# Substitutions in an antibody Fv against a putative Se/S carrier protein

The target is the putative Se/S carrier protein-like domain-containing protein from Eubacteriales.

Target sequence: MDYGVITFTSTYGAIYAQKVLRGVADVLTMPVLREISLGCGIAVRFQPEDLDAVRAALAASTLKPGEYAFYGVTGSGGALRAERLP

Starting Fv, numbered sequentially along each chain: VH: QITLKESGPTLVKPTQTLTLTCTFSGFSLDAVGVDVSWIRQPPGKALEWLASIDYNGYEDNNPSLKSRLTVTKDTSKNQVVLTMTNMDPVDTATYYCARDEIGDSSYIPSDIWGQGTLVTVSS VL: DIQMTQSPSSLSTSVGDRVTITCRASQDISDVLAWYQQKPGKAPKLLIYAANKLESGVASRFSGSGSGTDFTFTISSLQPEDVATYFCQQHFSNVYTFGQGTKLEIK

The two are predicted to dock like this:
């Protein structure tokens, strides 16, 4: 994957996750990709090498299972593909 | 009852450093999901956000003022401290501290405010 | 920075009237917008967060709507105690910005 994206069921989750991930990974807030189109209009982007650290940090947070989901993104523009990660 | 109260000098000379303390009672700054913001309002003008400190101690600052601002917290005293260097008459404003709450499924911005303290910077 | 533009800057209307105030963001902020009420000499009071969610203890005549860049705050029936200045605020980014405020008065 070229980068990872976290989606949230609410805007709250996206804002909170950005704060939880400080010091864990360099992340970016971005609009939810059209290819995903889930939950809120905010997503969090992270580098592929940070996946395990990001998973661990969110699992230790007050965010509940099912309030967020991971996607791997490849390509750009019309060739953009997003796949749900386990 | 949760309250926030700003304390510090009300009169500051130009070029001096302002130090304001926000004292929190009725809730702990150690609690996960408690962030504190500093906001100011010049007389008759709009609110301006200055800085926030999150529950982990990470600071965000207004980039137009970043070199002048420092926010720290002392969770043992339930206090958050704002330091603003090189004060100027244009910095005359009422200064507020406010709590942001991260609940179970919600982020509620600035839901509890201090009463505010007017700081006059006299030339 | 994300700029917030409120309209109108001031408004004078009658008790019982419907009041509408708008806030426009310079970029898409999803629903990450709050509305505050500030009475003279007092700290702001949070009324609405997440564009349309009513804060606990706030009267049901207050409401909010919108997402993306265009947001609306409504008082369904103006009461005398609603005389105040109203502000919107975005916190989609790490640099929180307020609208310039709307002063509401009663004729």
């Amino acid at each position: 994957m070229d980068y990872g994206v976290i989606t949230f069921t609410s805007t709250y989750g996206a804002i909170y996750a950005q704060k939880v991930l400080r010091g864990v990974a360099d992340v970016l807030t971005m609009p939810v990709l059209r290819e995903i189109s889930l939950g809120c209009g905010i997503a969090v982007r992270f580098q592929p090498e940070d996946l395990d650290a990001v998973r661990a940090a969110l699992a230790a947070s007050t965010l509940k299972p099912g309030e967020y989901a991971f996607y791997g993104v490849t390509g750009s523009g019309g060739a953009l593909r997003a796949e749900r990660l386990p | 009852q949760i309250t926030l109260k700003e304390s510090g000098p009300t009169l500051v000379k130009p070029t001096q450093t302002l130090t304001l303390t926000c004292t929190f009672s009725g809730f702990s700054l150690d609690a996960v999901g408690v962030d504190v913001s500093w906001i100011r309002q010049p007389p008759g003008k709009a609110l301006e956000w200055l800085a926030s400190i999150d529950y982990n101690g990470y600071e965000d600052n207004n980039p137009s003022l970043k070199s002048r601002l420092t926010v720290t917290k002392d969770t043992s005293k339930n206090q958050v401290v704002l330091t603003m260097t090189n004060m100027d008459p244009v910095d005359t404003a009422t200064y507020y501290c406010a709590r942001d709450e991260i609940g179970d499924s919600s982020y509620i911005p600035s839901d509890i405010w201090g009463q505010g303290t007017l700081v006059t910077v006299s030339s | 920075d994300i700029q917030m533009t409120q309209s109108p800057s001031s408004l004078s209307t009658s008790v019982g009237d419907r009041v509408t105030i708008t806030c426009r963001a310079s970029q898409d902020i999803s629903d990450v917008l709050a509305w505050y009420q500030q009475k003279p000499g007092k700290a702001p009071k949070l009324l609405i967060y997440a564009a349309n969610k009513l804060e606990s203890g706030v009267a049901s005549r207050f409401s909010g709507s919108g997402s993306g860049t265009d947001f609306t705050f409504t008082i369904s029936s103006l009461q005398p105690e609603d005389v105040a200045t109203y502000f919107c605020q975005q916190h989609f980014s790490n640099v929180y910005t307020f609208g310039q405020g709307t002063k509401l008065e009663i004729k």

All structures and binding changes are computational predictions for each variant, not measurements.

## 1. VH Y55W, Y58F and I102M

The first candidate combines VH Y55W and Y58F in CDR-H2 with VH I102M in CDR-H3. The starting Fv cannot be placed reliably on the target, so the original contacts are unknown. With these substitutions, the Fv ends up a stronger predicted binder and becomes the parent sequence.

VH W55 lies against target Y16 and K19, VH F58 against target R22 and G23, and VH M102 against target Y12, I15 and Y16. These largely nonpolar side chains plausibly suit the helix and adjoining loop, but their contributions are not separated here.

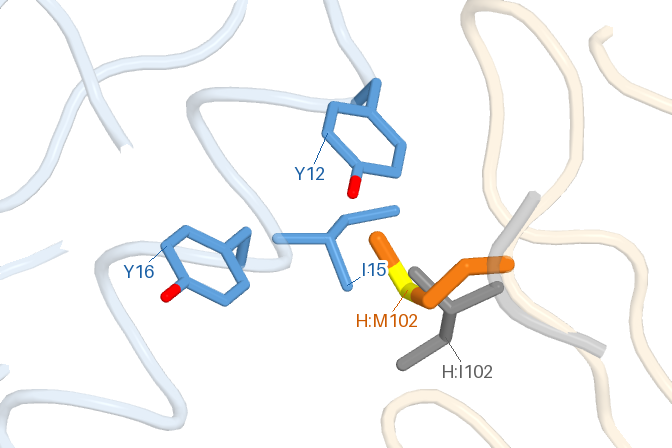
VH I102M beside target Y12, I15 and Y16, with the old side chain gray, the new one orange and target residues blue. Only one of the repeated predictions is pictured each time, with dashes for its possible hydrogen bonds; a bond that most other predictions lack is treated as absent in the text.

## 2. VH N56E

VH N56E adds a charge to a CDR-H2 position that only grazes target K19. Against the parent sequence, it is predicted to leave a far poorer binder. No reliable complex emerges, so contacts cannot explain why an acid near a lysine fares badly.

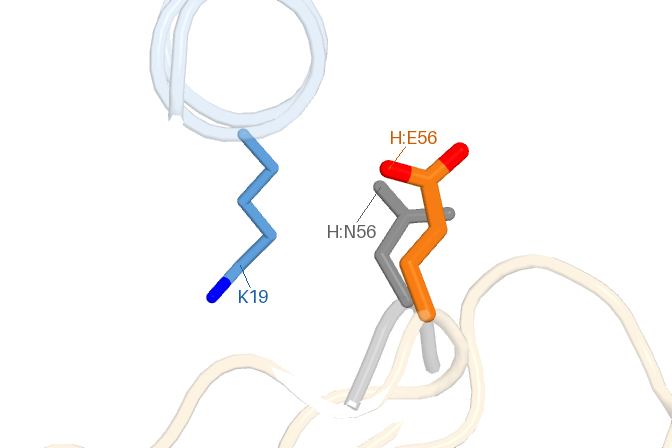
VH N56E beside target K19.

## 3. VL S30Y

VL S30Y enlarges a CDR-L1 serine that rests on target strand residue I42. Predicted affinity turns out higher, and the substitution is carried forward.

The tyrosine covers target G41 and I42 and hydrogen-bonds to the G41 backbone. Glycine leaves its backbone accessible to a ring, which may explain the gain. Nearby, VL V32 shifts from target I42 to I15, while VL D28 and F92 lose target P31 and M30, respectively.

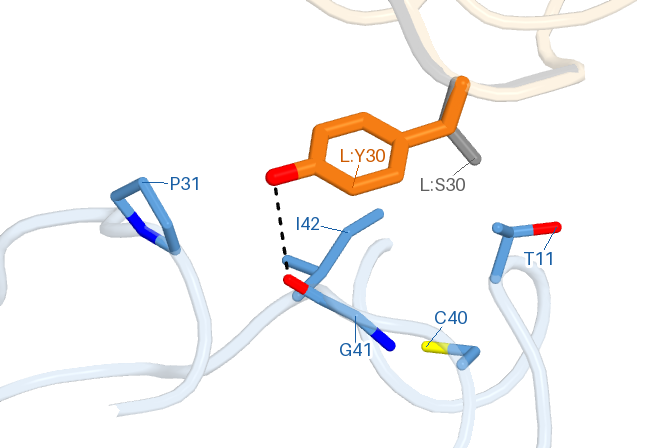
VL S30Y among target T11, P31, C40, G41 and I42.

## 4. VH W55K, VH S106Y and VL Y30Q

VH W55K replaces the indole on target Y16 and K19, VH S106Y a serine brushing target Y12, and VL Y30Q the ring on target G41 and I42. The Fv ends up a much weaker predicted binder, without a dependable binding mode. Removing two aromatic contacts is a likely cause, although no substitution is isolated.

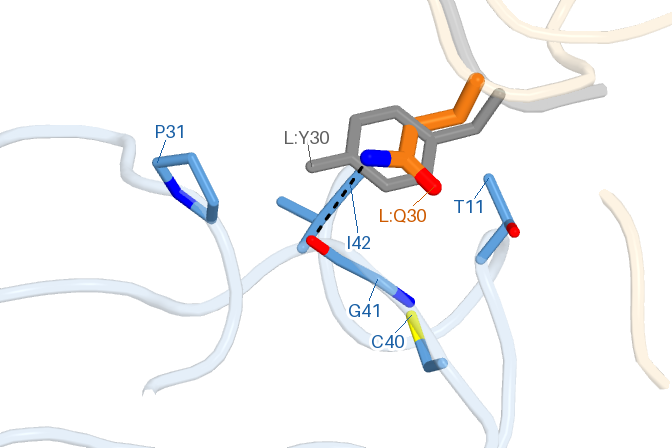
VL Y30Q near target T11, G41 and I42.

## 5. VH F58H, G103K and D104S

VH F58H alters the ring on target R22 and G23, while VH G103K and D104S change CDR-H3 residues that skim target Y12. Relative to the parent sequence, the set is predicted to give a poorer binder.

VH H58 retains only target R22, and VH K103 stays marginal. VH S104 forms a backbone hydrogen bond with target S10 and meets target L63, and VL Y96 hydrogen-bonds to target K19. These additions apparently fail to offset the costs, which may include the lost G23 contact.

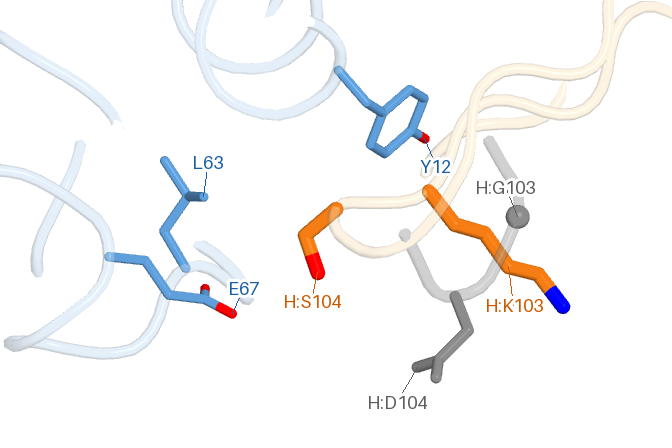
VH D104S and G103K with target Y12, L63 and E67.

## 6. VH M102Y

VH M102Y replaces the methionine lying against target Y12 and Y16. Computed affinity is essentially unchanged, and the parent sequence stays.

The tyrosine keeps both contacts and reaches target K19. VH D60 and D104 gain salt bridges to target K19 and K64, respectively, while VL V32 loses target I15. The position seems to accept either a flexible chain or a ring.

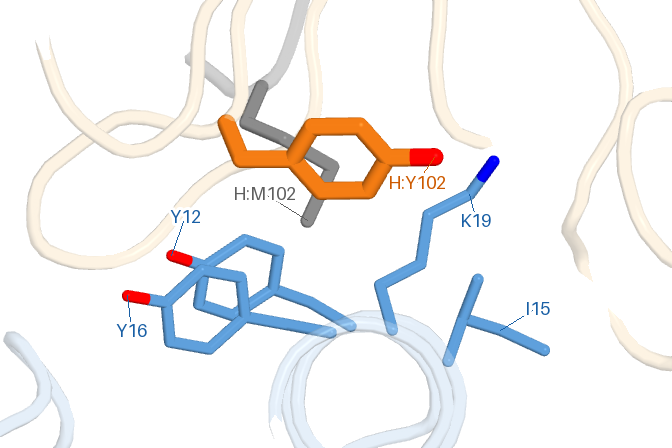
VH M102Y with target Y12, I15, Y16 and K19.

## 7. VH F58D, M102I and Y107W

VH F58D changes the contact with target R22 and G23, VH M102I that with target Y12 and Y16, and VH Y107W, in CDR-H3, that with target K19. With all three, the Fv ends up a much weaker predicted binder.

VH D58 scarcely reaches target R22, and VH I102 keeps only target Y16. VH W107 spreads over target Y12, I15 and K19, and VL gains packing on Y12 and I15. The losses at VH 58 and 102 may outweigh this, or the indole may fit poorly.

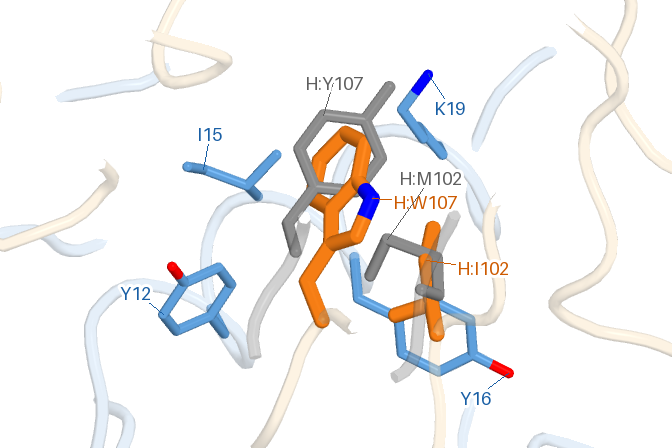
VH Y107W and M102I with target Y12, I15, Y16 and K19.

## 8. VH F58H

VH F58H alone replaces the phenyl ring over target R22 and G23. Against the parent sequence, it is predicted to leave a poorer binder.

Histidine holds target R22 but loses G23, although VH W55 gains target V20. The smaller, more polar ring probably covers this loop less well, which could also account for candidate 5.

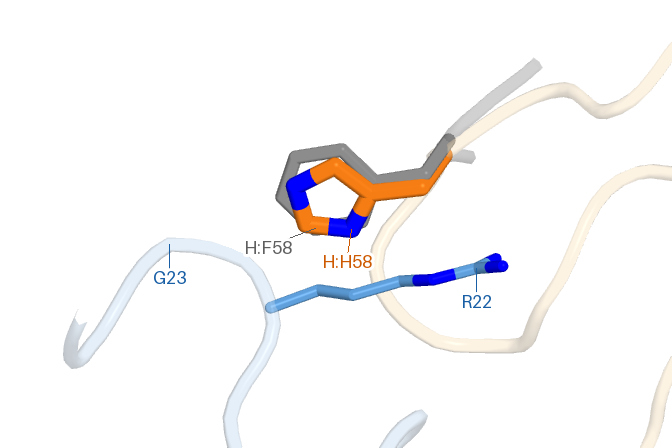
VH F58H beside target R22 and G23.

## 9. VH V32L, S105G and S106R

VH V32L lengthens a CDR-H1 residue just touching target Y16, and VH S105G and S106R replace serines at the edge of target Y12. Predicted affinity turns out about the same, and the set is not retained.

VH L32 reaches target T62, while VH G105 and R106 remain peripheral. VH W55 and Y107 gain packing, but VH M102 loses target Y12 and VL D31 loses a hydrogen bond to target T11. These changes may roughly cancel.

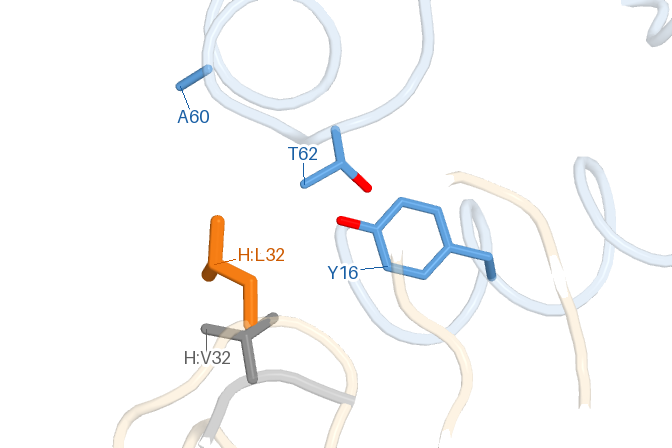
VH V32L with target Y16, A60 and T62.

## 10. VH F58D

VH F58D alone exchanges the ring on target R22 and G23 for a short acid. The Fv ends up a weaker predicted binder.

Aspartate touches target R22 without forming a salt bridge and loses G23, suggesting that coverage matters more here than opposite charge. The drop is smaller than in candidate 7, so the other substitutions there probably added to the loss.

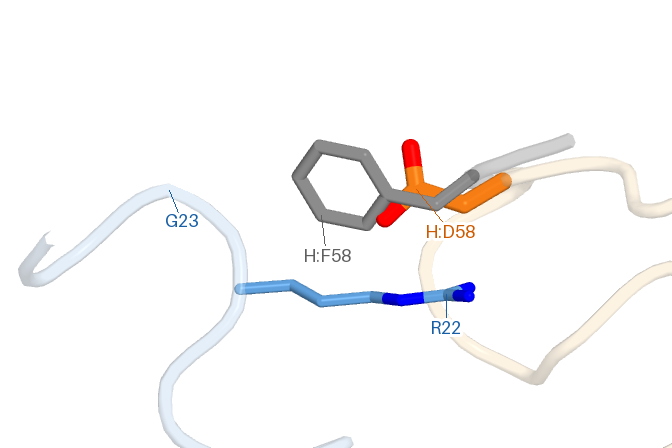
VH F58D beside target R22 and G23.

## 11. VH M102I, VH S105W and VL F92E

VH M102I alters the contact with target Y12 and Y16, VH S105W enlarges a serine grazing target Y12, and VL F92E replaces a CDR-L3 ring on target T29 and I42. Compared with the parent sequence, this is predicted to be a far poorer binder.

VH W105 reaches target K64 and E67, but VH I102 loses target Y12 and VL E92 only brushes target I15 and I42. A carboxylate beside these nonpolar residues is plausibly costly, though its effect is not isolated.

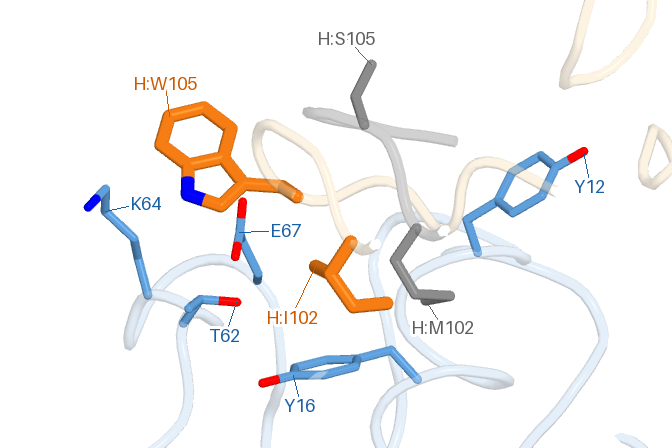
VH S105W and M102I with target Y12, Y16, T62, K64 and E67.

## 12. VH Y107I

VH Y107I exchanges the tyrosine against target K19 for a branched aliphatic residue. Predicted affinity turns out much higher, and this candidate becomes the parent sequence.

Isoleucine settles on target Y12 and I15, and VH D60 forms a salt bridge with target K19. VH D104 gains a main-chain hydrogen bond with target G13 and packing against target Y16, while VH M102 leaves Y12 and Y16. The compact side chain probably fits the helix better, letting CDR-H3 reseat and freeing K19 for charge pairing.

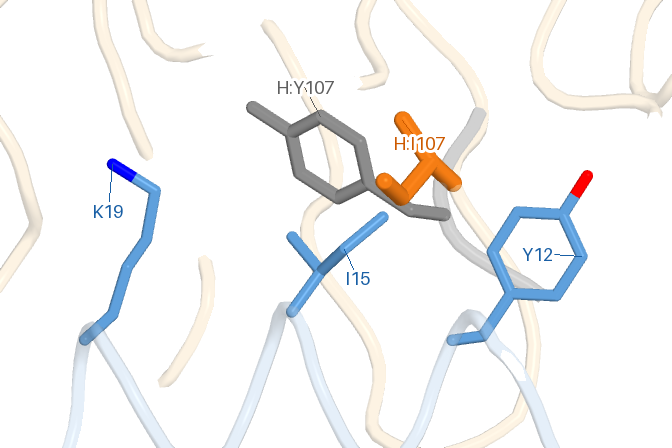
VH Y107I with target Y12, I15 and K19.

## 13. VH E59K

VH E59K reverses a CDR-H2 charge at the fringe of target R22. With lysine in place, the Fv ends up a weaker predicted binder.

The direct contact stays slight, but the VH D60 bridge to target K19 disappears, as do the VH D104 contacts with target G13 and Y16. Added positive charge is probably unfavorable near target K19 and R22.

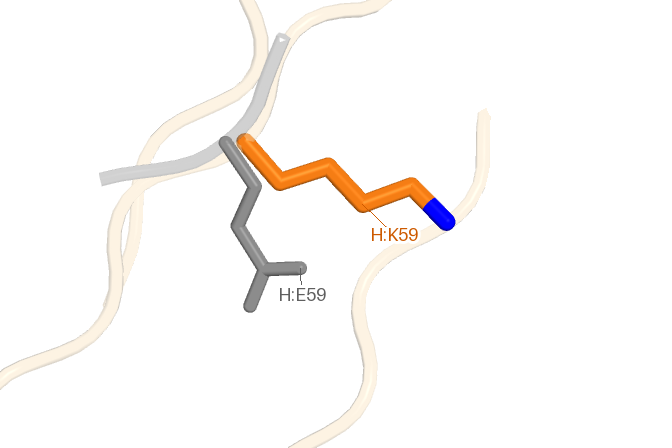
VH E59K, with no target residue close enough to be drawn.

## 14. VH F58Y, VH I107Y and VL N94D

VH F58Y adds a hydroxyl over target R22 and G23, VH I107Y replaces the isoleucine on target Y12 and I15, and VL N94D alters a residue skimming target K19. Against the parent sequence, they are predicted to leave a far poorer binder.

VH Y58 loses target G23, VH Y107 loses target I15, and VL D94 makes no stable contact. The VH D60 and D104 contacts gained in candidate 12 vanish. Reversing that candidate's substitution likely explains much of the decline.

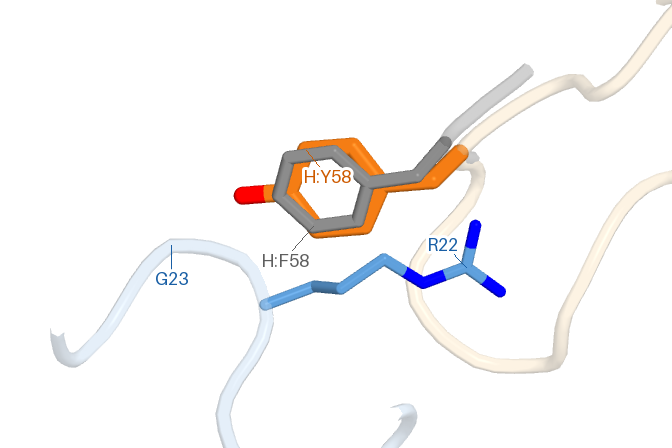
VH F58Y beside target R22 and G23.

## 15. VH S105D

VH S105D puts an acid at a position in light contact with target Y12. Computed affinity turns out lower.

The aspartate remains peripheral. VH M102 regains packing on the target helix, but the VH D60 and D104 contacts from candidate 12 are lost. Repulsion from neighboring VH D104 may rearrange the loop.

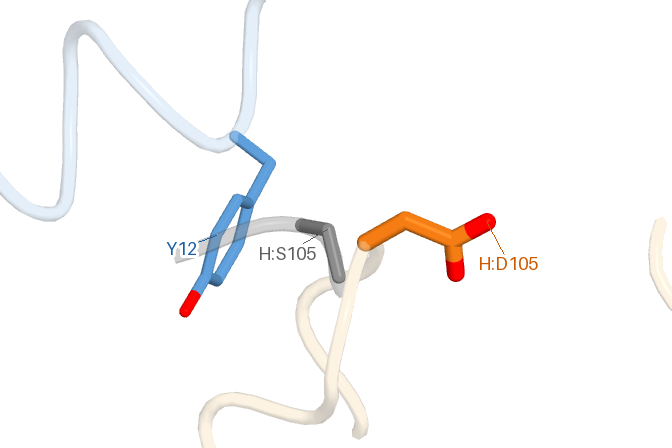
VH S105D beside target Y12.

## 16. VH W55Y

VH W55Y restores the starting residue where tryptophan covers target Y16 and K19. The Fv ends up a much weaker predicted binder.

Tyrosine only grazes target Y16 and V20, and the same VH D60 and D104 contacts disappear. The broader indole appears necessary to span this part of the helix.

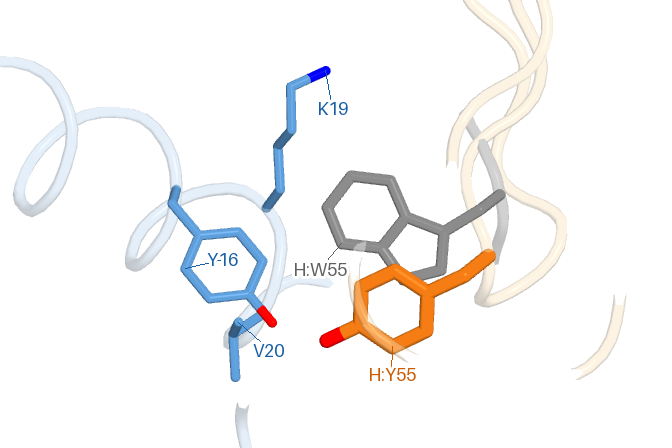
VH W55Y with target Y16, K19 and V20.

## Final design and target preferences

Candidate 12 is the best overall and is predicted to bind far better than the starting Fv, with a confidently modelled interface. It carries VH Y55W, Y58F, I102M and Y107I, and VL S30Y.

Final sequence: VH: QITLKESGPTLVKPTQTLTLTCTFSGFSLDAVGVDVSWIRQPPGKALEWLASIDWNGFEDNNPSLKSRLTVTKDTSKNQVVLTMTNMDPVDTATYYCARDEMGDSSIIPSDIWGQGTLVTVSS VL: DIQMTQSPSSLSTSVGDRVTITCRASQDIYDVLAWYQQKPGKAPKLLIYAANKLESGVASRFSGSGSGTDFTFTISSLQPEDVATYFCQQHFSNVYTFGQGTKLEIK

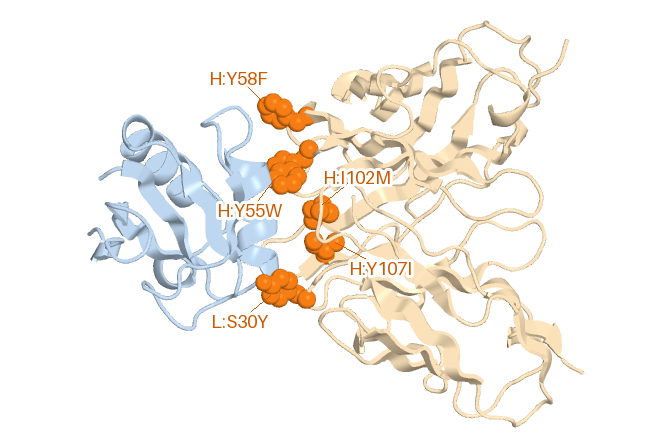
The final complex, with the target pale blue, the binder pale orange and side chains that differ from the start as orange spheres.

The predictions favor nonpolar side chains sized to each site: a broad indole at VH 55 on target Y16 and K19, phenylalanine at VH 58 over target R22 and G23, and compact isoleucine at VH 107 on target Y12 and I15. Tyrosine is favored over serine at VL 30 and joins VL F92 on target T11 and I42, while VL D31 and V32 engage target Y12. VH 102 accepts methionine or tyrosine, at least alongside VH Y107.

Acidic residues complete the modelled interface. VH D35, D54 and D60 pair with the basic patch of target K19 and R22, and VH D104 hydrogen-bonds to target G13 and T62 despite lying near target E67.

The predictions disfavor a smaller ring at VH 55, smaller polar residues at VH 58, tyrosine at VH 107, lysine at VH 59 and added acids at VH 56 or 105.